A tryptophan on one of the target's helices is the most distinctive residue of this site, offering a broad aromatic face near a short, leucine-flanked turn. The target is a helix-turn-helix domain protein from Nostocales, possibly one domain of a longer chain, and the binder is a nanobody.

Target sequence: MLKRPLVVKQPEIGGLIREFCLLTGLTQEQFGAYLGVTYGTINRWENGRSKSSPMAMDKIEQKLGEWGEQGKILLRKYLVK

Starting nanobody: QVQLQESGGGLVQAGGSLRLSCAASGRTSSIHSMGWFRQAPGKEREFVAAINWSDGTANYADSVKGRFTISRDNAKNTVYLQMNSLKPEDTAVYYCAAIELISPTSLKPYWGQGTQVTVSS

Predicted starting complex, target first:
């Protein structure tokens, strides 16, 4: 299966994070724990106030992979073509 | 384990209202949130609204905010979507979703079969 590199631009990480959080139904604090980051990091990502690292994006992709087609939909929406 | 049954879909004229219901049965004690997604013909399934089961906090997609209201009845394990001021672009199959919290880092989604909502001009 062909893999695409995941490249997400600011502010598009904020949209991805917001929609992923909505998909899970978690609070922002719970979502931080879910991703292994702080609440403050989630908030800064959602508001476009910091950029994600490649390692953070790998973790996000990993977790989205657990959501089947819904996770794939979000990845497709935010991938750079 | 968890079964979801949607109801309340149908045909309605633009500007009208519908109320969707989704009842959860089976092993429901670990459900953390319930909500609604929709899929219009030729489009990807999209988030509509969800309610957190522990604190009752509701979240909405921007496209429905102010027109749709999600609510819950904990005694019946049922979530409702009140859809007002309906537009033709709201036409879609509406899917109920429930999210089971297995651990802080492990969630399991459940999906209903979907109910058709058609908004005519």
């Amino acid at each position: 299966m062909l893999k695409r590199p995941l490249v997400v631009k600011q502010p598009e990480i904020g949209g991805l994070i917001r929609e992923f959080c909505l998909l899970t139904g978690l609070t922002q604090e719970q979502f931080g724990a879910y991703l292994g980051v702080t609440y403050g990091t989630i908030n800064r990502w959602e508001n476009g106030r910091s950029k994600s690292s490649p390692m953070a994006m790998d973790k996000i992709e990993q977790k989205l992979g657990e959501w089947g087609e819904q996770g794939k939909i979000l990845l497709r929406k935010y991938l750079v073509k | 384990q968890v079964q979801l049954q949607e109801s309340g879909g149908g045909l309605v004229q633009a500007g009208g209202s519908l109320r969707l219901s989704c009842a959860a049965s089976g092993r429901t004690s670990s459900i953390h949130s319930m909500g609604w997604f929709r899929q219009a013909p030729g489009k990807e399934r999209e988030f509509v609204a969800a309610i957190n089961w522990s604190d009752g906090t509701a979240n909405y997609a921007d496209s429905v905010k102010g027109r749709f209201t999600i609510s819950r009845d904990n005694a019946k394990n049922t979530v409702y979507l009140q859809m007002n001021s309906l537009k033709p672009e709201d036409t879609a199959v509406y899917y109920c979703a429930a999210i089971e919290l297995i651990s802080p880092t492990s969630l399991k989604p459940y999906w209903g079969q979907g109910t058709q909502v058609t908004v005519s001009s």

All structures and changes in binding described here are computed predictions, with nothing measured at the bench. Numbering runs sequentially along each chain rather than following an antibody scheme.

The tryptophan is the target's Trp67, and the nanobody's CDR3 meets it with Ile99, Leu107 and Pro109. Nearby, a target helix ends in Leu22, Leu23 and Thr24 and turns into a loop at Gly25 and Leu26, which CDR1 and CDR2 touch. The nanobody's framework also takes part, lying against the target's Leu22, Leu23, Gln70 and Ile73 and forming salt bridges with its Arg18 and Arg76.

## Threonine at 99

I99T leaves predicted binding essentially unchanged. In CDR3, Ile99 rests against the target's Trp67, whereas the smaller, polar threonine hydrogen-bonds to the backbone of the target's Thr24. The binder's His32 also gains contact with the target's Gln30. The new contacts may roughly offset the lost hydrophobic one, and the starting design stays in place.

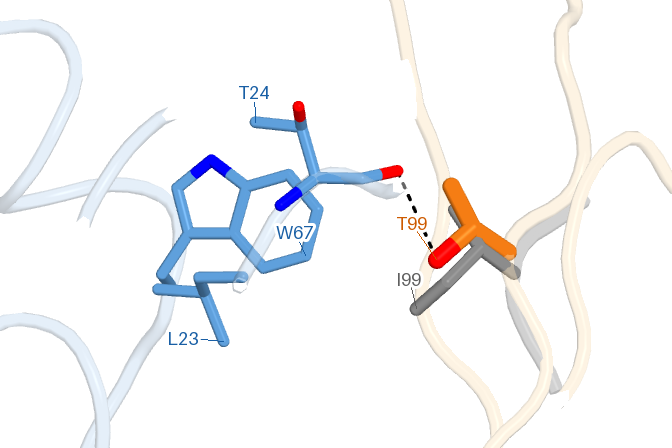
I99T near the target's Leu23, Thr24 and Trp67, with the old side chain in gray, the new one in orange and target residues in blue. Dashes in these pictures mark polar contacts in a single prediction; the text counts only contacts that most of the models share.

## Lysine at 52

With N52K, predicted affinity falls. Asn52 in CDR2 hydrogen-bonds to the backbone of the target's Gly25, while the lysine variant cannot be placed on the target with confidence. Losing the amide that makes this bond is a possible cause, and the substitution is dropped.

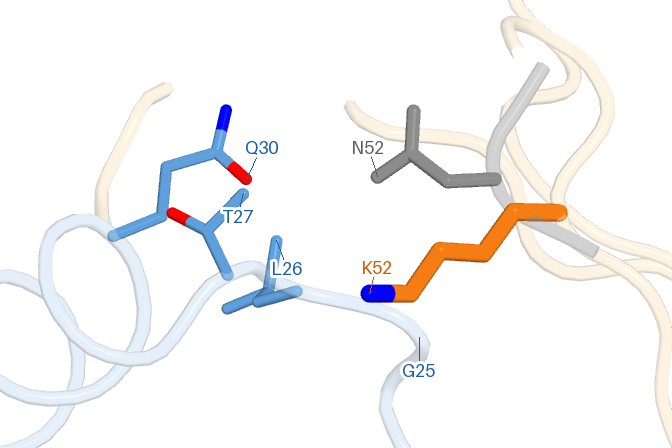
N52K beside the target's Gly25, Leu26, Thr27 and Gln30.

## Tyrosine at 101

L101Y scores above the starting design. Leu101 in CDR3 has no consistent contact with the target, but tyrosine lies against the target's Leu26. The longer aromatic side chain seems to reach hydrophobic surface that leucine leaves unused, and the gain comes even though the binder's Asn52 loses its hydrogen bond to the target's Gly25. This variant becomes the best design so far.

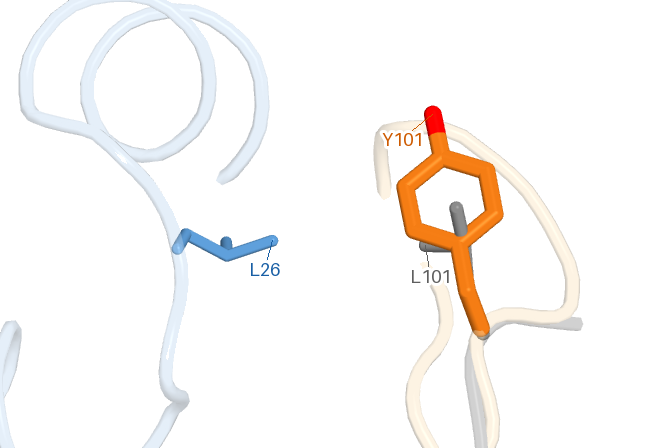
L101Y with the target's Leu26.

## Tyrosine at 52, valine at 107

N52Y/L107V scores below the best design so far. In CDR2, where Asn52 now only grazes the target's Gly25, tyrosine hydrogen-bonds to the backbone of the target's Leu26 and touches both it and Thr27. The binder's His32 gains a hydrogen bond to the target's Gln30, and its Ile99 meets the target's Thr24.

In CDR3, however, Leu107 nestles among the target's Thr24, Leu26, Tyr34 and Trp67, and the shorter valine keeps only Leu26 and Trp67. Underfilling this pocket may outweigh the new contacts, though the two substitutions cannot be judged separately. Neither is kept.

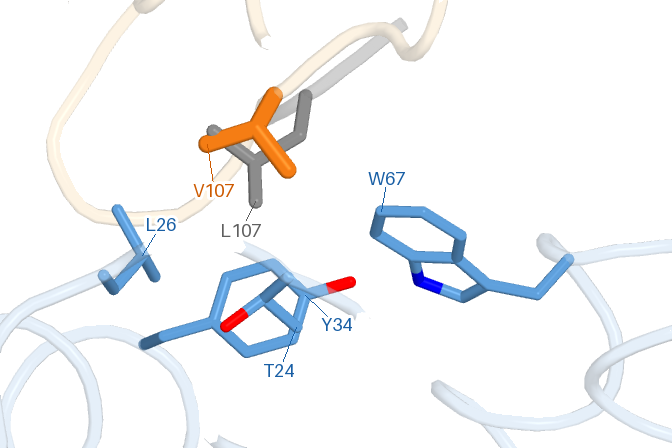
L107V among the target's Thr24, Leu26, Tyr34 and Trp67.

## Glycine at 55, arginine at 99

D55G/I99R sharply reduces predicted binding. Position 55 in CDR2 makes no lasting contact as either aspartate or glycine. Arg99 keeps the isoleucine's contact with the target's Trp67, touches its Thr24 and hydrogen-bonds to the backbone of its Leu22 and Leu23, while the binder's Thr105 meets the target's Tyr34.

These added contacts do not explain the loss. Burying a charge may be costly, or glycine may loosen CDR2. The pair is discarded.

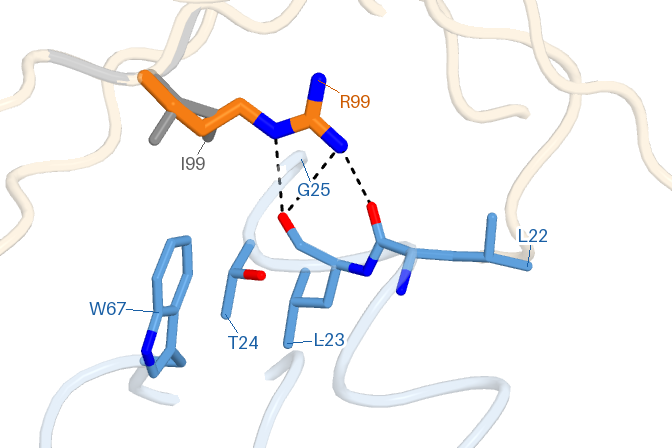
I99R with the target's Leu22, Leu23, Thr24, Gly25 and Trp67.

## Leucine at 101, alanine at 106

For Y101L/S106A, predicted affinity falls steeply. Returning to leucine reduces the tyrosine's contact with the target's Leu26 to a glancing one, consistent with the earlier gain at this position. Serine and alanine at 106 both just brush the target's Tyr34, so any further cost of removing that hydroxyl is not evident at the interface. The binder keeps Tyr101 and Ser106.

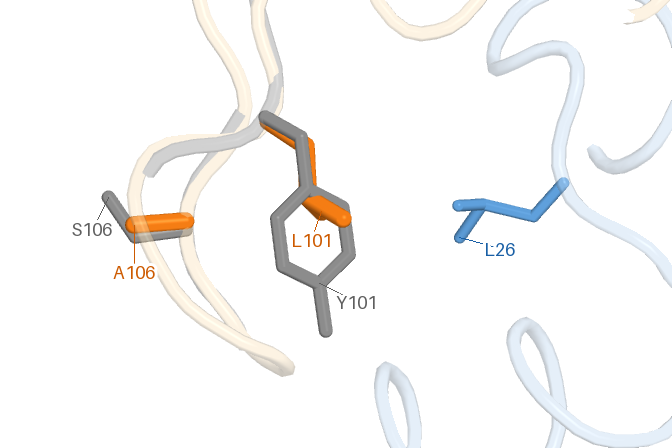
Y101L/S106A, with the target's Leu26 drawn.

## Aspartate at 106, valine at 107

S106D/L107V is expected to hurt badly. Ser106 only skims the target's Tyr34 while Leu107 fills the adjacent pocket, and with both replaced no reliable arrangement of the complex emerges. A shortened hydrophobic side chain next to a new negative charge could plausibly unsettle this stretch of CDR3, but their shares are unknown. Both are dropped.

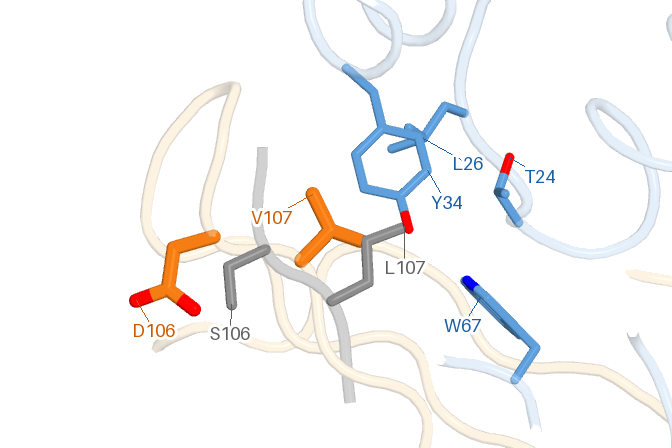
S106D/L107V near the target's Thr24, Leu26, Tyr34 and Trp67.

## Leucine at 99, valine at 105

I99L/T105V scores far below the best design so far. Before the change, Ile99 touches the target's Trp67 and Thr105 makes a backbone hydrogen bond with the target's Lys63. Afterwards the binding position is uncertain. Both substitutions look mild, but one moves a side-chain branch point and the other removes a hydroxyl, and either might alter the shape of CDR3. Neither is retained.

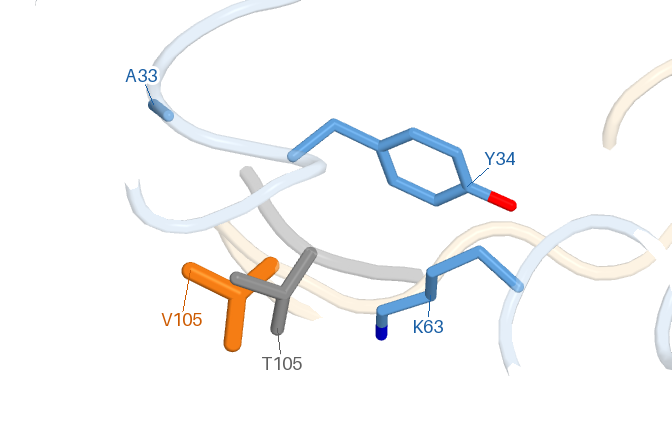
T105V near the target's Ala33, Tyr34 and Lys63.

## Glutamine at 52, leucine at 53

N52Q/W53L improves predicted binding. Asn52 has only slight contact with the target's Gly25, whereas glutamine, the same amide on a longer stem, restores the hydrogen bond to that backbone. Position 53, also in CDR2, has no stable contact as tryptophan or leucine, and the binder's Ile99 gains contact with the target's Thr24.

The extra reach of glutamine is an attractive explanation, although an indirect contribution from Leu53 is possible. Both join Tyr101 in the best design so far.

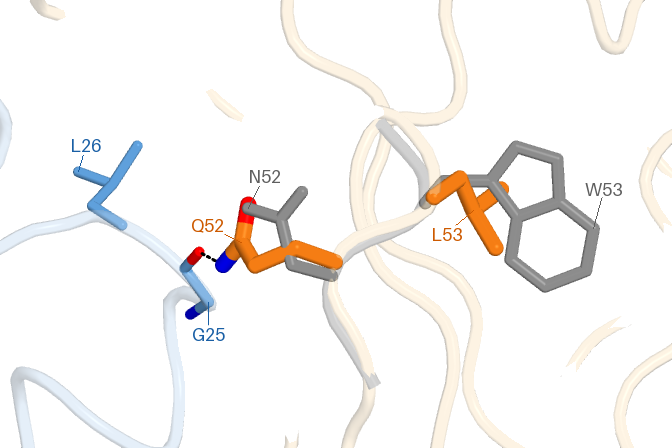
N52Q/W53L beside the target's Gly25 and Leu26.

## Arginine at 52, valine at 104

Q52R/P104V makes little difference to predicted affinity. Arg52 gives up the glutamine's hydrogen bond to the target's Gly25 and leans on its Thr27 instead. In CDR3, Pro104 lightly brushes the target's Gln30, Ala33 and Tyr34, while valine settles against Ala33. The binder's Ile99 loses its contact with the target's Thr24.

Gains and losses may cancel, and the pair is not adopted. The result does suggest that positive charge alone does not account for the earlier loss with lysine at 52.

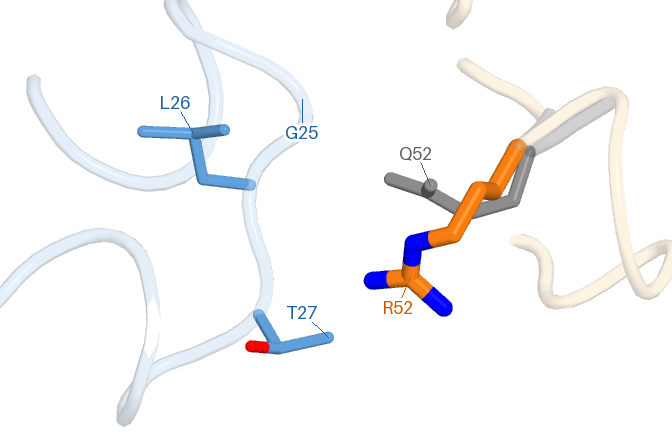
Q52R with the target's Gly25, Leu26 and Thr27.

## Phenylalanine at 104, arginine at 109

With P104F/P109R, predicted binding is greatly reduced. Pro104 sits at the fringe of the interface and Pro109 lies against the target's Trp67, but the variant has no dependable docked structure. Two rigid CDR3 residues are exchanged for much larger ones, one of them charged, so crowding or a change in loop shape could be responsible. The pair is set aside.

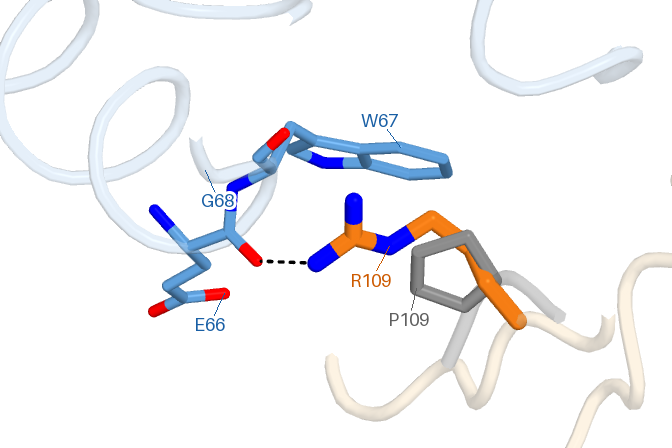
P109R near the target's Glu66, Trp67 and Gly68.

## Tyrosine at 33, alanine at 109

Predicted affinity rises with S33Y/P109A. Ser33 in CDR1 by now hardly reaches the target's Gly25. Tyrosine spreads over the target's Leu22, Thr24 and Gly25 and hydrogen-bonds to the backbone of Leu22. Ala109 preserves the proline's contact with the target's Trp67, while the binder's Ile99 slips away from the target's Thr24.

Tyrosine suits the end of a helix, where its ring can cover the surface and its hydroxyl can meet backbone groups left without helical partners. It is the likelier source of the gain, though alanine may contribute. Both are carried into the best design so far.

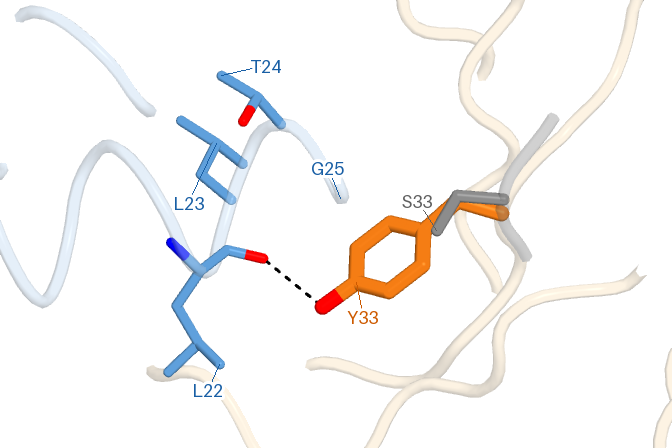
S33Y at the target's Leu22, Leu23, Thr24 and Gly25.

## Tyrosine at 105

T105Y scores far below the best design so far. Thr105 in CDR3 makes a backbone hydrogen bond with the target's Lys63, and the tyrosine variant finds no convincing placement. A backbone bond depends on the loop sitting in the right place, so a bulky ring may disrupt it indirectly. Since the variant containing valine here also fared poorly, threonine's small size and hydroxyl may both matter, and it stays.

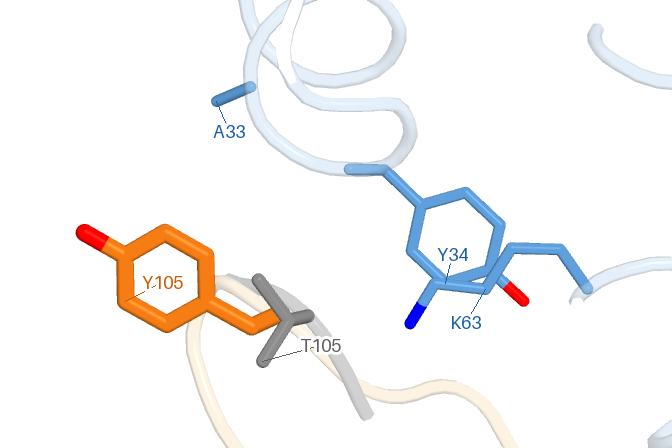
T105Y laid onto the earlier design's pose, near the target's Ala33, Tyr34 and Lys63.

## Aspartate at 33

Y33D causes a large drop in predicted affinity. The tyrosine's coverage of the target's Leu22, Thr24 and Gly25 gives way to a complex too uncertain to interpret. Aspartate has no ring, is much shorter and would bring negative charge toward the backbone carbonyls at the helix end, any of which could contribute. The substitution is rejected.

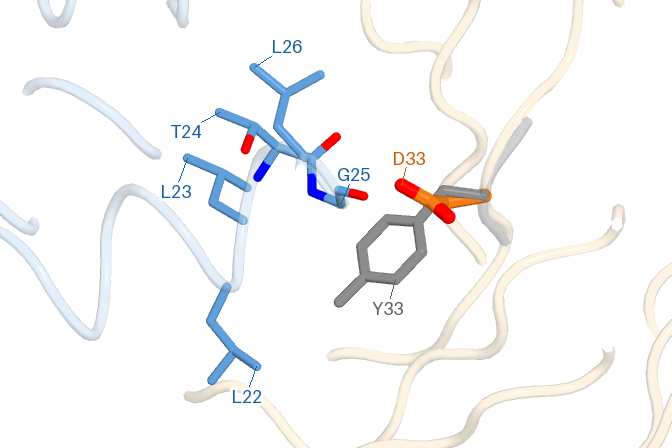
Y33D laid onto the earlier design's pose, beside the target's Leu22 through Leu26.

## Lysine at 32, valine at 107

H32K/L107V is expected to hurt substantially. In the best design so far, His32 in CDR1 hydrogen-bonds to the backbone of the target's Thr24 and rests against its Gly25, while Leu107 meets Thr24 from the pocket. The variant yields no trustworthy complex. Every variant containing Val107 has lost ground, which casts suspicion on it, but replacing the compact histidine ring with flexible lysine could also be costly. Neither is kept.

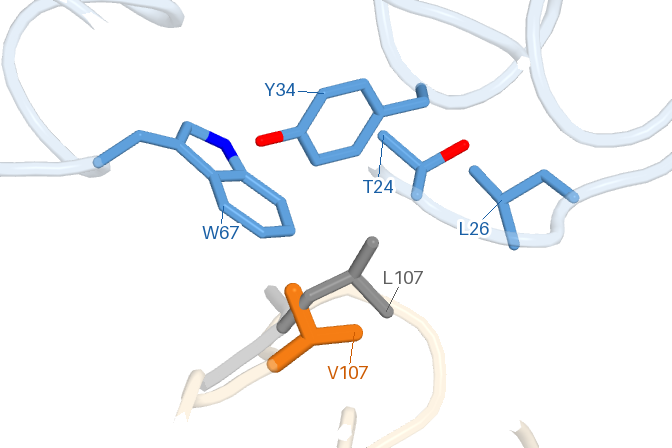
L107V laid onto the earlier design's pose, among the target's Thr24, Leu26, Tyr34 and Trp67.

## Lysine at 33

Y33K strongly reduces predicted binding. Lysine is long and can donate hydrogen bonds, yet in place of the tyrosine that bonds to the target's Leu22 it leaves the binder without a well-defined position. With both charges faring badly here, the flat, uncharged ring seems to supply something that reach alone cannot. Tyr33 remains.

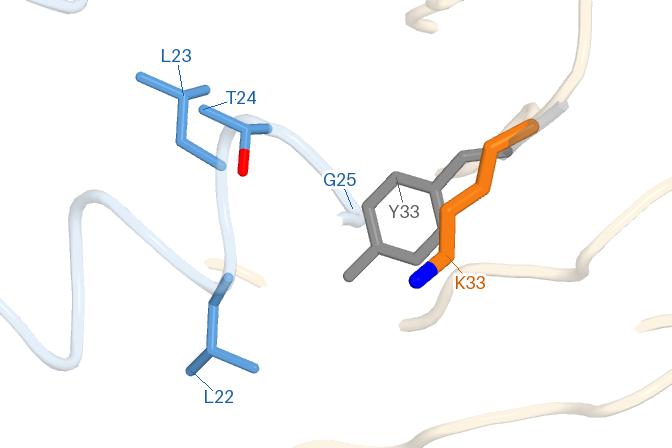
Y33K near the target's Leu22, Leu23, Thr24 and Gly25.

## Glutamine at 32, phenylalanine at 33

For H32Q/Y33F, predicted affinity falls a long way. His32 and Tyr33 hydrogen-bond to the backbone of the target's Thr24 and Leu22 respectively, and the variant's contacts cannot be assigned with confidence. Phenylalanine keeps the ring but lacks the hydroxyl, hinting that the hydrogen bond matters. Because the histidine changes too, the loss cannot be pinned on that hydroxyl. Both substitutions are dropped.

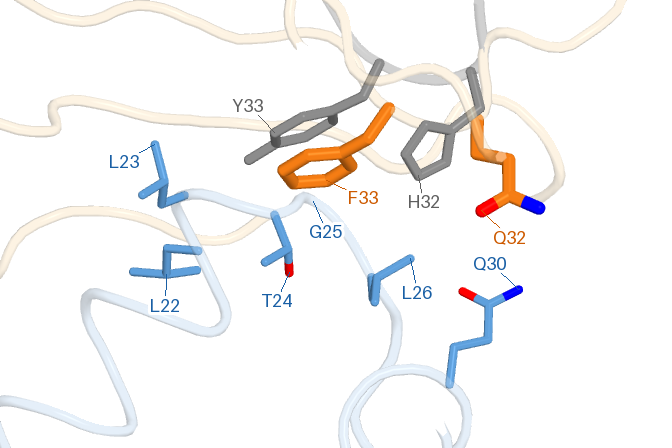
H32Q/Y33F beside the target's Leu22 through Leu26 and Gln30.

## Threonine at 101, arginine at 107

Y101T/L107R scores well below the best design so far, by a wide margin. Tyr101 and Leu107 both lie against the target's Leu26, and without them the docking is unresolved. Threonine is probably too short to replace the ring, and arginine would put a charge in a largely hydrophobic pocket. Either could account for the result, and neither is adopted.

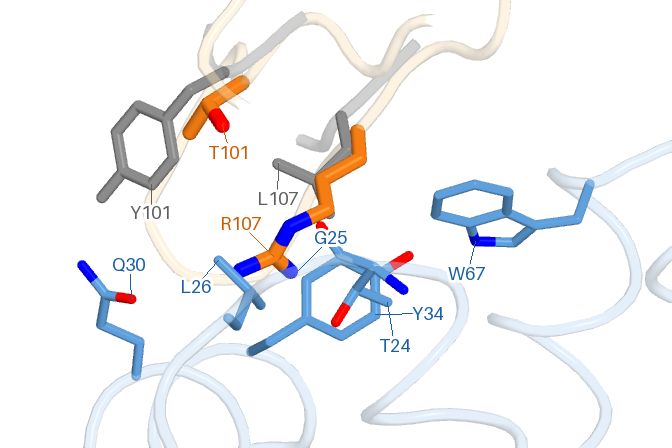
Y101T/L107R laid onto the earlier design's pose, near the target's Thr24, Leu26, Tyr34 and Trp67.

## Glutamate at 33, glycine at 107

With Y33E/L107G, predicted binding is severely reduced. The binder gives up both the ring over the target's helix end and the side chain between the target's Leu26, Tyr34 and Trp67, and no credible bound structure results. Glutamate repeats the charge seen with aspartate at 33, while glycine would empty the pocket and make CDR3 more flexible. The pair is discarded.

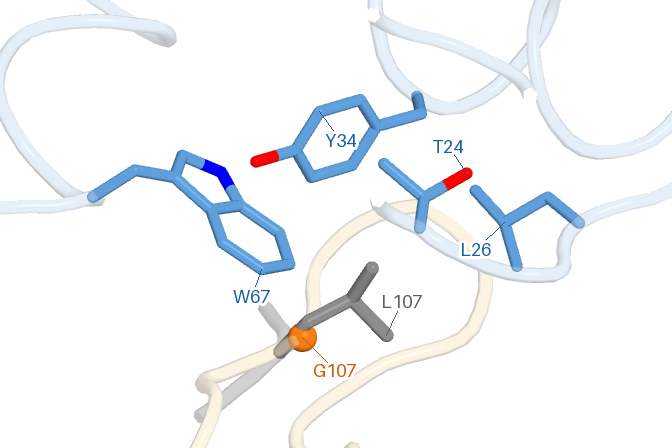
L107G laid onto the earlier design's pose, among the target's Thr24, Leu26, Tyr34 and Trp67.

## The resulting design

The best design overall carries S33Y/N52Q/W53L/L101Y/P109A. It scores far above the starting nanobody, and its interface is predicted with confidence.

Final nanobody: QVQLQESGGGLVQAGGSLRLSCAASGRTSSIHYMGWFRQAPGKEREFVAAIQLSDGTANYADSVKGRFTISRDNAKNTVYLQMNSLKPEDTAVYYCAAIEYISPTSLKAYWGQGTQVTVSS

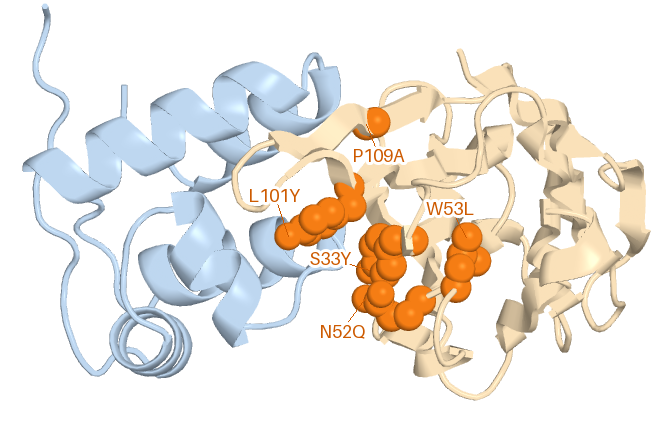
The whole final complex, with the target in pale blue, the binder in pale orange and the side chains that differ from the start as orange spheres.

## What this target wants

The predictions favor a binder that pairs uncharged hydrogen-bonding side chains with the exposed backbone from the target's Leu22 to Gly25. Here the binder's Tyr33, His32 and Gln52 bond to the target's Leu22, Thr24 and Gly25 respectively. Position 33 does best with tyrosine, while 52 appears more flexible in its requirements.

They also favor hydrophobic coverage of the target's Leu26 and Trp67. The binder's Leu107 spans both, Tyr101 adds a ring against Leu26, and Ile99 and the small Ala109 meet Trp67. Tyr101 is the only gain shown by a single substitution. Next to the pocket, the binder's Thr105 is worth keeping for its backbone bond with the target's Lys63.

The framework, never varied, supplies the rest. Its Phe47 and Phe37 cover the target's Leu22 and Leu23, with CDR2's Asn59 also on Leu22. Its Phe37, Arg45 and Trp111 surround the target's Gln70, and its Glu44 pairs with the target's Arg76 despite lying near the like-charged Glu69.

The predictions argue against charge at binder position 33, a bulky ring at 105 and lysine at 52. They also discourage shortening or charging 107 and placing arginine at 99 or 109, although those changes appear only in pairs. Added contacts alone are a poor guide, and the favored designs extend their reach while keeping leucine in the pocket.